# Side-chain swaps in a minibinder against the lipid A 3-O-deacylase PagL

The target is lipid A 3-O-deacylase (PagL) from Rhodobacterales.

Target sequence: MLFRWVLTMNMLKKAALAVCLLVPSQLWAWDFMPDEIRVPLGSRHVNNQMDVDLNEINPGFALTWNGGWADITAGSLRNSFHNTAPFITISRDFWEGEHCSLAGFVGTAHYPELSDTVQFQHNGWIPIGGLHSECGPFFVQAMPGRGLIGGPSGKAHSDVILVFGLTLDIGN

Starting binder sequence: SPEEEEEQRRLNARAAVIAYIAYLALDYFYNPSDEAESTFARFLDETLDFIANHDINDADELLAFLDDFKARQ

This is the structural model for those sequences.
């Protein structure tokens, strides 16, 4: 046990070093400047099935860093239960037109109010994902609201959650 | 543009190697065995050696390293 733990820690140190050296130098030279600012404004819960009124005014703030094979977005917003919900996602465009784009995204959000609604959660962090579209300065995201898998029979949230707001391109 | 396409190729190659590091780590963590441990350790050592001795901005060479390692497993 102790011998295997030491071997595992040594491998993790090497993995961390290799990842740090392979991470593009642009991240180290960016002064952590993001490429986009996102301003969530609101949401629409299609066919809400919870016994409470869901908050659909969701001001927030997020930053997006455009990577080579995927983008990373991190931020926070006021959630459907009037609490702060930090989140982080990875997204990848699978279609890009002249004025609009469409991407898939996955990630996690701190959303303890949904812990009984989703099958998978850890300390209030739940998986999130869906489709993200941007057209000019506007975005819309669509996420499943019935929990991801095995949507709880007594804890359904909504059929679909639409989140919308503004984008500001601040990168080169 | 050709410059943007080449930069994307360089980034994709690095991402592929990072993704394989993650894959081997998860395989070892969830299915520990002497083989999984050995494969993970060897890839890390070979990757660090590649970084020290080669130009990681050469996407073709970096992907060739990755593909060669996978072929030997």
């Amino acid at each position: 046990m102790l011998f295997r733990w030491v071997l595992t820690m040594n491998m993790l140190k090497k993995a961390a070093l290799a990842v740090c050296l392979l991470v593009p130098s642009q991240l180290w030279a960016w002064d952590f400047m993001p490429d986009e600012i996102r301003v969530p404004l609101g949401s629409r819960h299609v066919n809400n099935q919870m016994d409470v009124d869901l908050n659909e005014i969701n001001p927030g703030f997020a930053l997006t860093w455009n990577g080579g094979w995927a983008d990373i977005t991190a931020g926070s917003l006021r959630n459907s239960f009037h609490n702060t919900a930090p989140f982080i996602t990875i997204s990848r465009d699978f279609w890009e037109g002249e004025h609009c784009s469409l991407a898939g995204f996955v990630g996690t959000a701190h959303y303890p109010e949904l812990s009984d609604t989703v099958q998978f959660q850890h300390n209030g962090w739940i998986p999130i994902g869906g489709l993200h579209s941007e057209c000019g300065p506007f975005f819309v995201q669509a996420m499943p609201g019935r929990g991801l898998i095995g949507g709880p029979s007594g804890k359904a949230h909504s059929d679909v959650i639409l989140v919308f707001g503004l984008t500001l391109d601040i990168g080169n | 543009s050709p410059e943007e396409e080449e930069e994307q190729r360089r980034l994709n190659a690095r991402a592929a190697v990072i993704a394989y590091i993650a894959y081997l780590a998860l395989d070892y963590f969830y299915n520990p065995s002497d083989e999984a441990e050995s494969t993970f350790a060897r890839f890390l050592d070979e990757t660090l050696d590649f970084i020290a001795n080669h130009d990681i901005n050469d996407a073709d060479e970096l992907l060739a390293f990755l593909d060669d390692f996978k072929a030997r497993q």

All structures and outcomes here come from computational prediction, and none is measured.

## Step 1: Tyr28→Phe and Glu37→Gln

Swapped into the starting design, Tyr28→Phe and Glu37→Gln leave predicted binding about the same. Binder Tyr28 hydrogen-bonds to target Thr8, binder Glu37 forms a salt bridge with target Arg4, and both rest against target Met11. The swaps remove the hydroxyl and the charge, but the variant cannot be placed reliably, so its contacts cannot explain the tie. The starting design remains the running best.

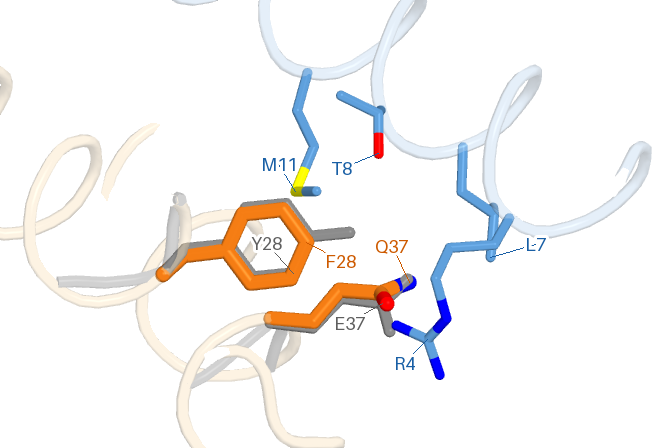
Tyr28→Phe and Glu37→Gln are overlaid on the earlier pose, with old side chains gray, new ones orange, and target Arg4, Thr8 and Met11 blue. Dashes in these pictures mark polar contacts in a single prediction; the discussion ignores those that don't recur across predictions.

## Step 2: Ala41→Ser

If the binder undergoes Ala41→Ser, its complex with the target is predicted to form about as readily. Both residues touch target Met11 from helix 2, which suggests that a small side chain fits here with or without a hydroxyl. Ala41 stays.

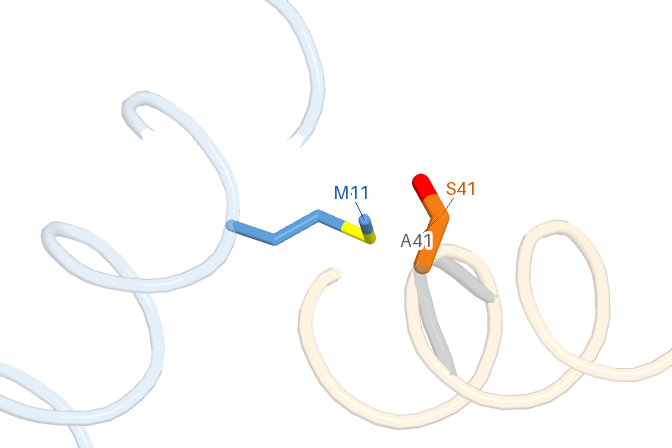
Ala41→Ser is shown beside target Met11, with the old binder overlaid on the new pose.

## Step 3: Leu44→Tyr

Quick pass on Leu44→Tyr: it seems to hurt predicted binding. Leu44, on helix 2, nestles against target Met11, Lys14 and Ala15, while the variant has no dependable pose. A longer, rigid ring with a polar tip may fit this stretch of target helix poorly. Leu44 stays.

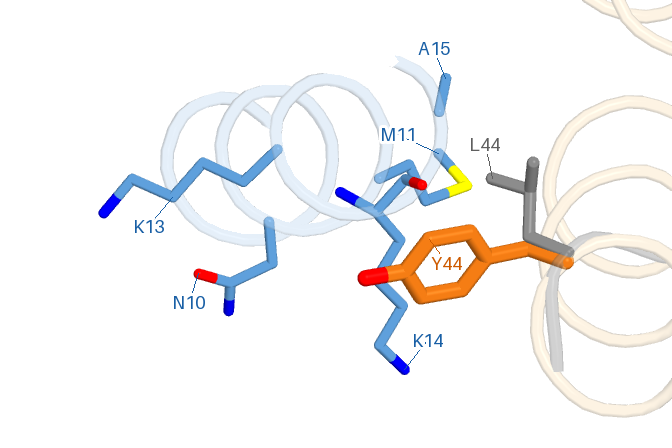
Leu44→Tyr is overlaid on the earlier pose near target Met11, Lys14 and Ala15.

## Step 4: Leu11→Ala

With Leu11→Ala assessed, the binder is predicted to perform like the running best. Leu11, on helix 1, touches target Pro24, whereas Ala11 hydrogen-bonds through its backbone to target Trp69. Binder Ile56 gains contact with target Leu22, and binder Glu7 loses its hydrogen bond to target Gln26. These gains and losses may cancel, and the swap is not kept.

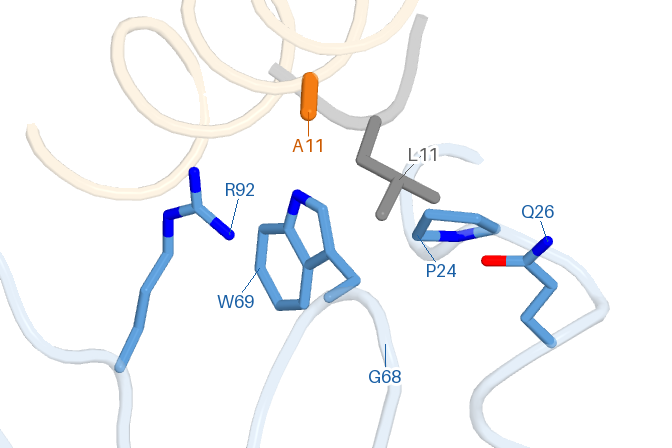
Leu11→Ala is shown with target Pro24, Gln26 and Trp69.

## Step 5: Leu48→Glu

Swapped into the running best, Leu48→Glu impairs modelled binding. Leu48, on helix 2, lies against target Lys14, Leu17 and Ala18, and the variant's placement is uncertain. Despite the nearby lysine, this patch is largely nonpolar, so burying a carboxylate probably costs more than charge pairing could repay. Leu48 stays.

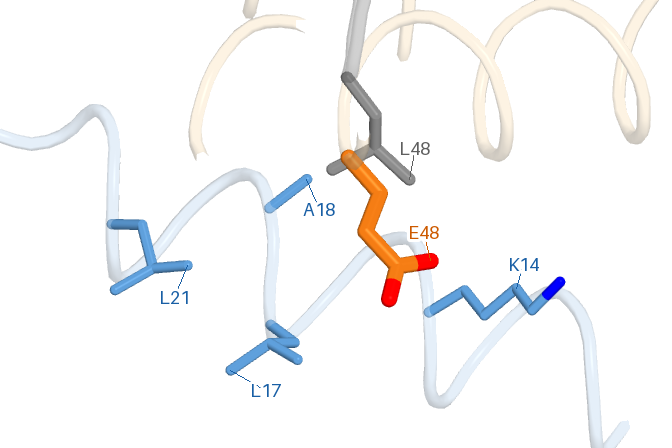
Leu48→Glu is shown with target Lys14, Leu17, Ala18 and Leu21.

## Step 6: Phe29→Gln

If the binder undergoes Phe29→Gln, the complex is expected to form more readily. Phe29, on helix 1, has no consistent partner. Gln29 lies against target Val118 and Phe120 and hydrogen-bonds to the Phe120 backbone, which a phenyl ring cannot do.

The pose shifts as well. Binder Tyr28 trades its hydrogen bond to target Thr8 for contact with target Gln119, binder Tyr30 reaches target Gly145, and binder Phe40 meets target Phe120. The amide plausibly anchors this new arrangement. The variant becomes the running best.

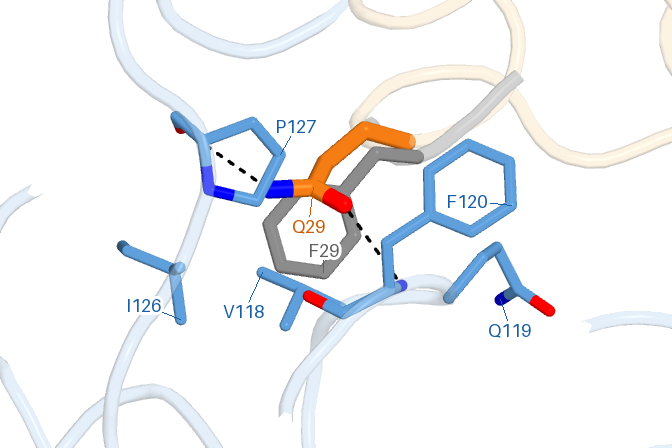
Phe29→Gln is shown near target Val118, Gln119 and Phe120, with the old binder overlaid on the new pose.

## Step 7: Leu11→Gly

Quick pass on Leu11→Gly: it seems to help computed binding. In the current pose, Leu11 touches target Pro24 and Trp69, and its backbone hydrogen-bonds to that tryptophan. Gly11 keeps the bond, and binder Arg14 now meets target Pro24. The backbone seems to be the useful part here, and shedding the side chain may let the helix settle closer. Gly11 is carried forward.

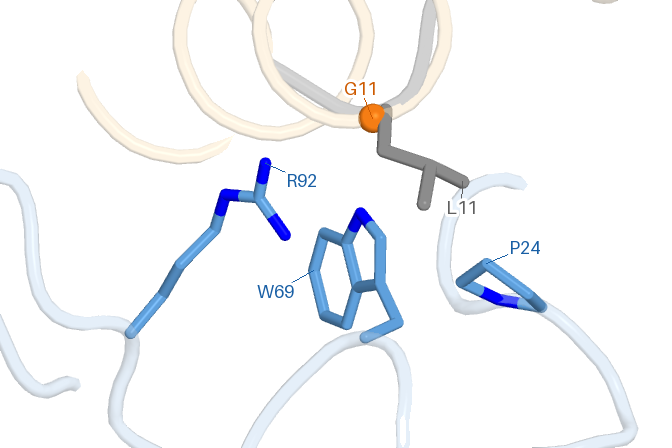
Leu11→Gly is shown with target Pro24, Trp69 and Arg92.

## Step 8: Asp34→Pro

Assessed with Asp34→Pro, the binder roughly matches the running best in predicted binding. Neither residue makes a lasting target contact in this pose. The position lies near the start of helix 2, where proline is often tolerated, which may explain the tie. Asp34 stays.

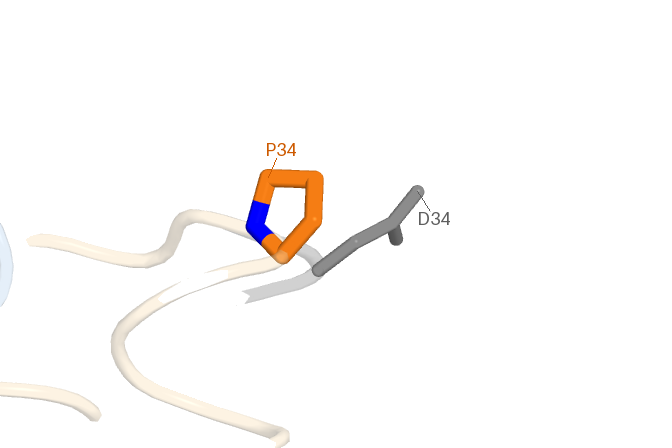
Asp34→Pro is shown with no target residue close enough to draw.

## Step 9: Leu26→Tyr and Asp45→Phe

Introduced together, Leu26→Tyr and Asp45→Phe severely impair predicted binding. Leu26, on helix 1, sits against target Gly129, and Asp45, on helix 2, forms a salt bridge with target Lys14. No trustworthy pose emerges for the variant. Crowding at the glycine and loss of the charge pair are both plausible, but cannot be separated. Both swaps are dropped.

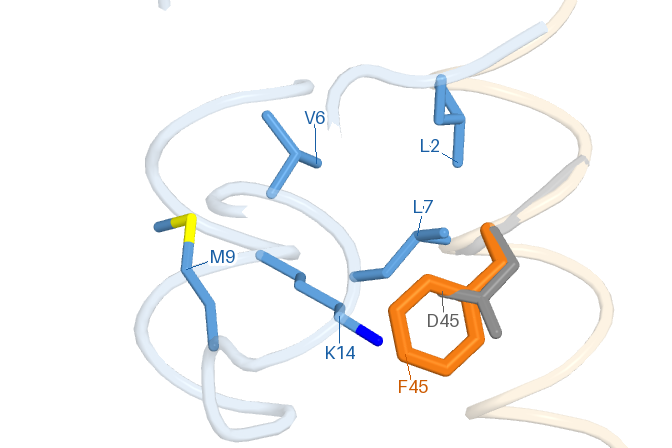
Asp45→Phe is overlaid on the earlier pose near target Leu7, Met9 and Lys14.

## Step 10: Gln29→Tyr

If the binder undergoes Gln29→Tyr, the complex is predicted to form far less readily. Gln29 fits against target Val118, Phe120 and Pro127, whereas the variant cannot be positioned with confidence. Tyrosine can also form hydrogen bonds, but its bulky ring probably cannot occupy the space of a slim, flexible amide. Gln29 stays.

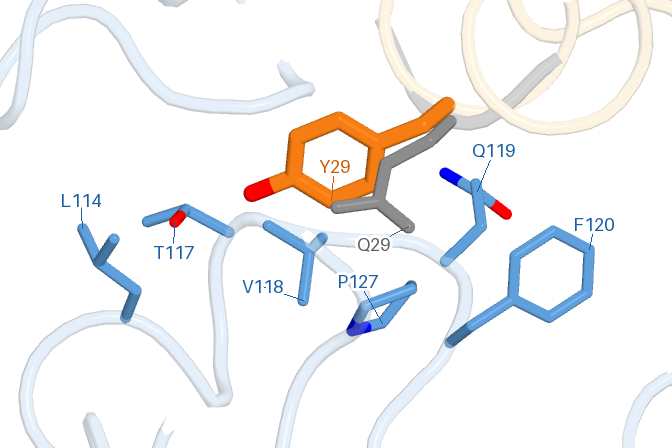
Gln29→Tyr is overlaid on the earlier pose near target Val118, Phe120 and Pro127.

## Step 11: Gln8→Arg and Gln29→Phe

Quick pass on Gln8→Arg with Gln29→Phe: the pair seems to hurt modelled binding. Gln8, on helix 1, only grazes target Arg92, while Arg8 bonds to it through the binder backbone and forms a salt bridge with target Glu96. Phe29, however, gives up the glutamine's contacts.

The pose shifts, with binder Tyr28 bonding to target Thr8 again and binder Asp34 and Glu37 pairing with target Arg4. Binder Gly11, Ile21 and Leu26 lose their links to target Trp69, Val19 and Gly129, respectively. The added salt bridges apparently do not compensate, and neither swap is kept.

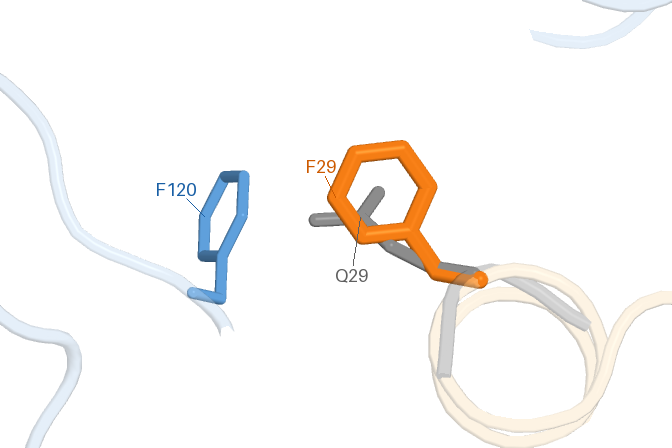
Gln29→Phe is shown near target Phe120, with the old binder overlaid on the new pose.

## Step 12: Gly11→Gln

With Gly11→Gln assessed, the binder is predicted to underperform the running best. Gln11 leans on target Trp69 but lacks the backbone hydrogen bond, and binder Ile21 leaves target Val19. In exchange, binder Leu26 meets target Ile128 and binder Glu37 pairs with target Arg4. The lost bond may matter most, though size alone cannot explain its loss, since leucine allows it. Gly11 stays.

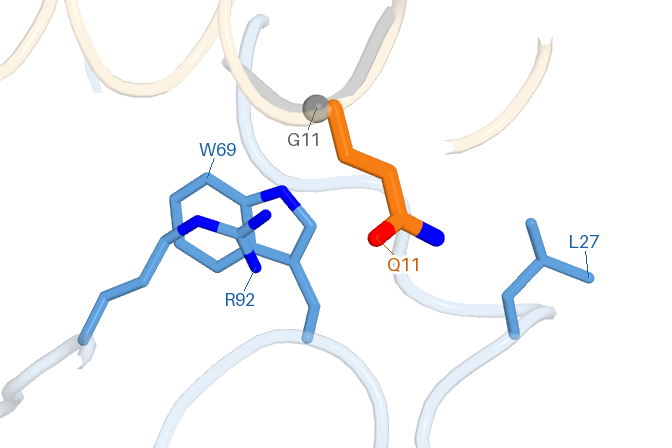
Gly11→Gln is shown with target Leu27, Trp69 and Arg92.

## Step 13: Gln29→Phe

Swapped into the running best alone, Gln29→Phe greatly weakens predicted binding. The pose shifts, and the residue leaves target Val118, Phe120 and Pro127 for target Thr8 and Leu12. Binder Gly11, Ile21 and Leu26 lose the same contacts as in step 11, while binder Tyr28 and Glu37 regain their original polar partners. This points to Phe29 as the liability in that earlier pair. Gln29 stays.

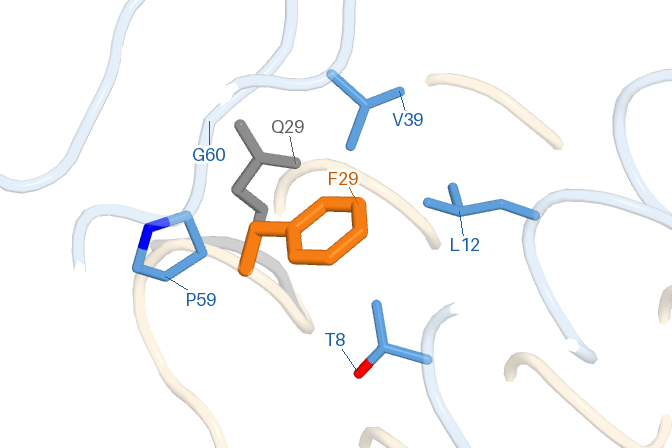
Gln29→Phe is shown near target Thr8 and Leu12, with the old binder overlaid on the new pose.

## Step 14: Tyr30→Ser and Ala41→Met

If the binder undergoes Tyr30→Ser and Ala41→Met, the complex is expected to form far less readily. Tyr30, on helix 1, covers target Pro144, Gly145 and Arg146, and binder Ala41 touches target Met11. The variant's pose is unresolved. Serine may leave a gap and methionine may crowd its site, so either could be responsible. Neither is kept.

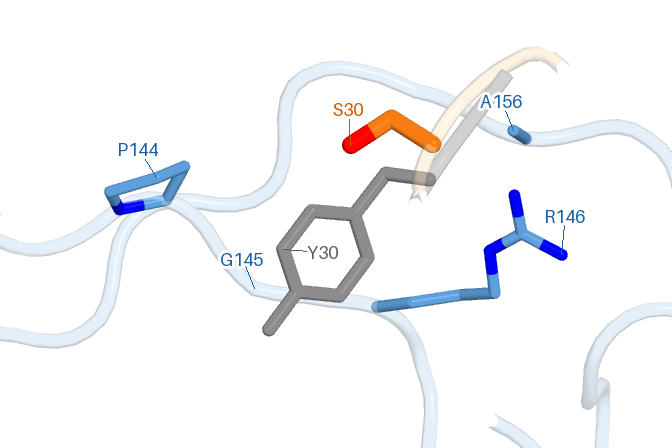
Tyr30→Ser is overlaid on the earlier pose near target Pro144, Gly145 and Arg146.

## Step 15: Ala19→Phe and Ala25→Met

Quick pass on Ala19→Phe with Ala25→Met: the pair seems to help predicted binding greatly. On helix 1, Ala19 has no regular partner and Ala25 just brushes target Phe120. Phe19 now spreads over target strand residues Gly104, Phe105 and Val106, while Met25 reaches target Phe120 and Pro127. Binder Gln29 leaves that proline and gains a hydrogen bond to the backbone of target Gln119, and binder Ile21 loses target Val19.

Both larger side chains appear to cover nonpolar surface that alanine leaves open, though neither can be credited separately. Both join the running best.

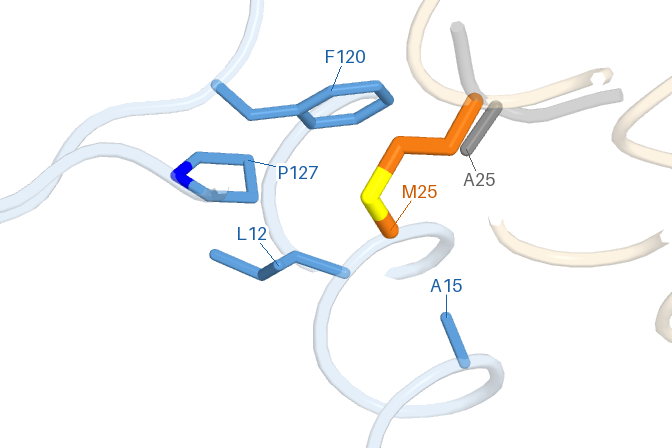
Ala25→Met is shown with target Leu12, Ala15, Phe120 and Pro127.

## Step 16: Tyr28→Ala

Assessed with Tyr28→Ala, the binder outperforms the running best in computed binding. Tyr28 touches target Met11, Gln119 and Phe120. Ala28 keeps the Phe120 contact and hydrogen-bonds through its backbone to Gln119. Binder Glu37 leaves target Met11 and also bonds to target Gln119, which loses contact with binder Pro32. Removing the ring may give this target glutamine room to find polar partners. Ala28 is carried forward.

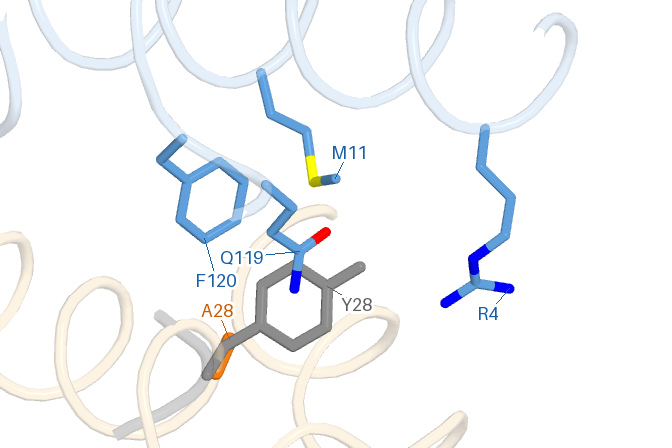
Tyr28→Ala is shown with target Arg4, Met11, Gln119 and Phe120.

## Step 17: Ala15→Val and Gln29→Trp

Swapped into the running best, Ala15→Val and Gln29→Trp sharply impair predicted binding. Ala15, on helix 1, only skims target Trp69 and Arg92, while binder Gln29 bonds to the backbones of target Gln119 and Phe120. The variant has no reliable placement. Harm from tryptophan would match the other aromatics at position 29, but valine may contribute. Both swaps are dropped.

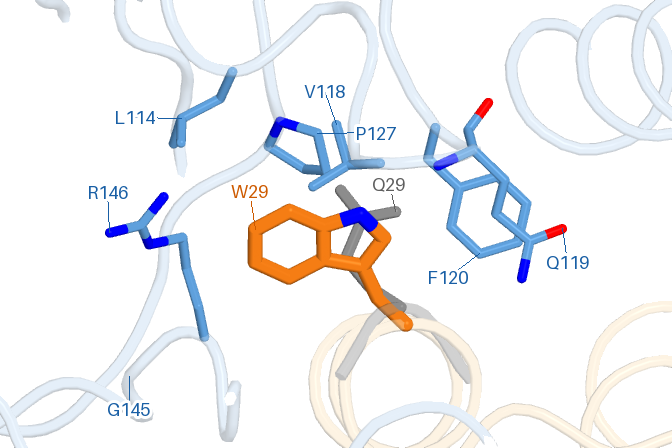
Gln29→Trp is overlaid on the earlier pose near target Val118, Gln119 and Phe120.

## The final design

The overall best, from step 16, carries Leu11→Gly, Ala19→Phe, Ala25→Met, Tyr28→Ala and Phe29→Gln. It is predicted to bind far better than the start, and its interface is modelled with confidence.

Final binder sequence: SPEEEEEQRRGNARAAVIFYIAYLMLDAQYNPSDEAESTFARFLDETLDFIANHDINDADELLAFLDDFKARQ

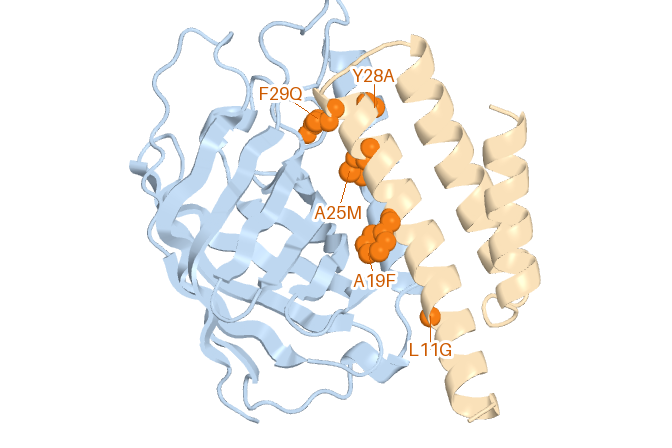
The whole final complex is shown with the target pale blue, the binder pale orange and the side chains that differ from the start as orange spheres.

## What this target wants from a binder

On helix 1, the predictions favor glutamine at position 29, where it bonds to the backbones of target Gln119 and Phe120. They favor large nonpolar side chains at 19 and 25, tested only together, facing target Gly104 to Val106 and target Phe120 and Pro127, respectively. Glycine at 11 and alanine at 28 fare best, with the binder backbone bonding to target Trp69 and Gln119.

On helix 2, the predictions favor keeping Leu44 and Leu48 against the target helix between Met11 and Ala18. Binder Leu26, Tyr30, a small residue at 41 and the Asp45 salt bridge also look worth preserving, although the losses there come from paired swaps.

The predictions argue against aromatics at binder position 29, tyrosine at 44, glutamate at 48 and glutamine at 11, and against gaining salt bridges at the expense of the backbone hydrogen bonds.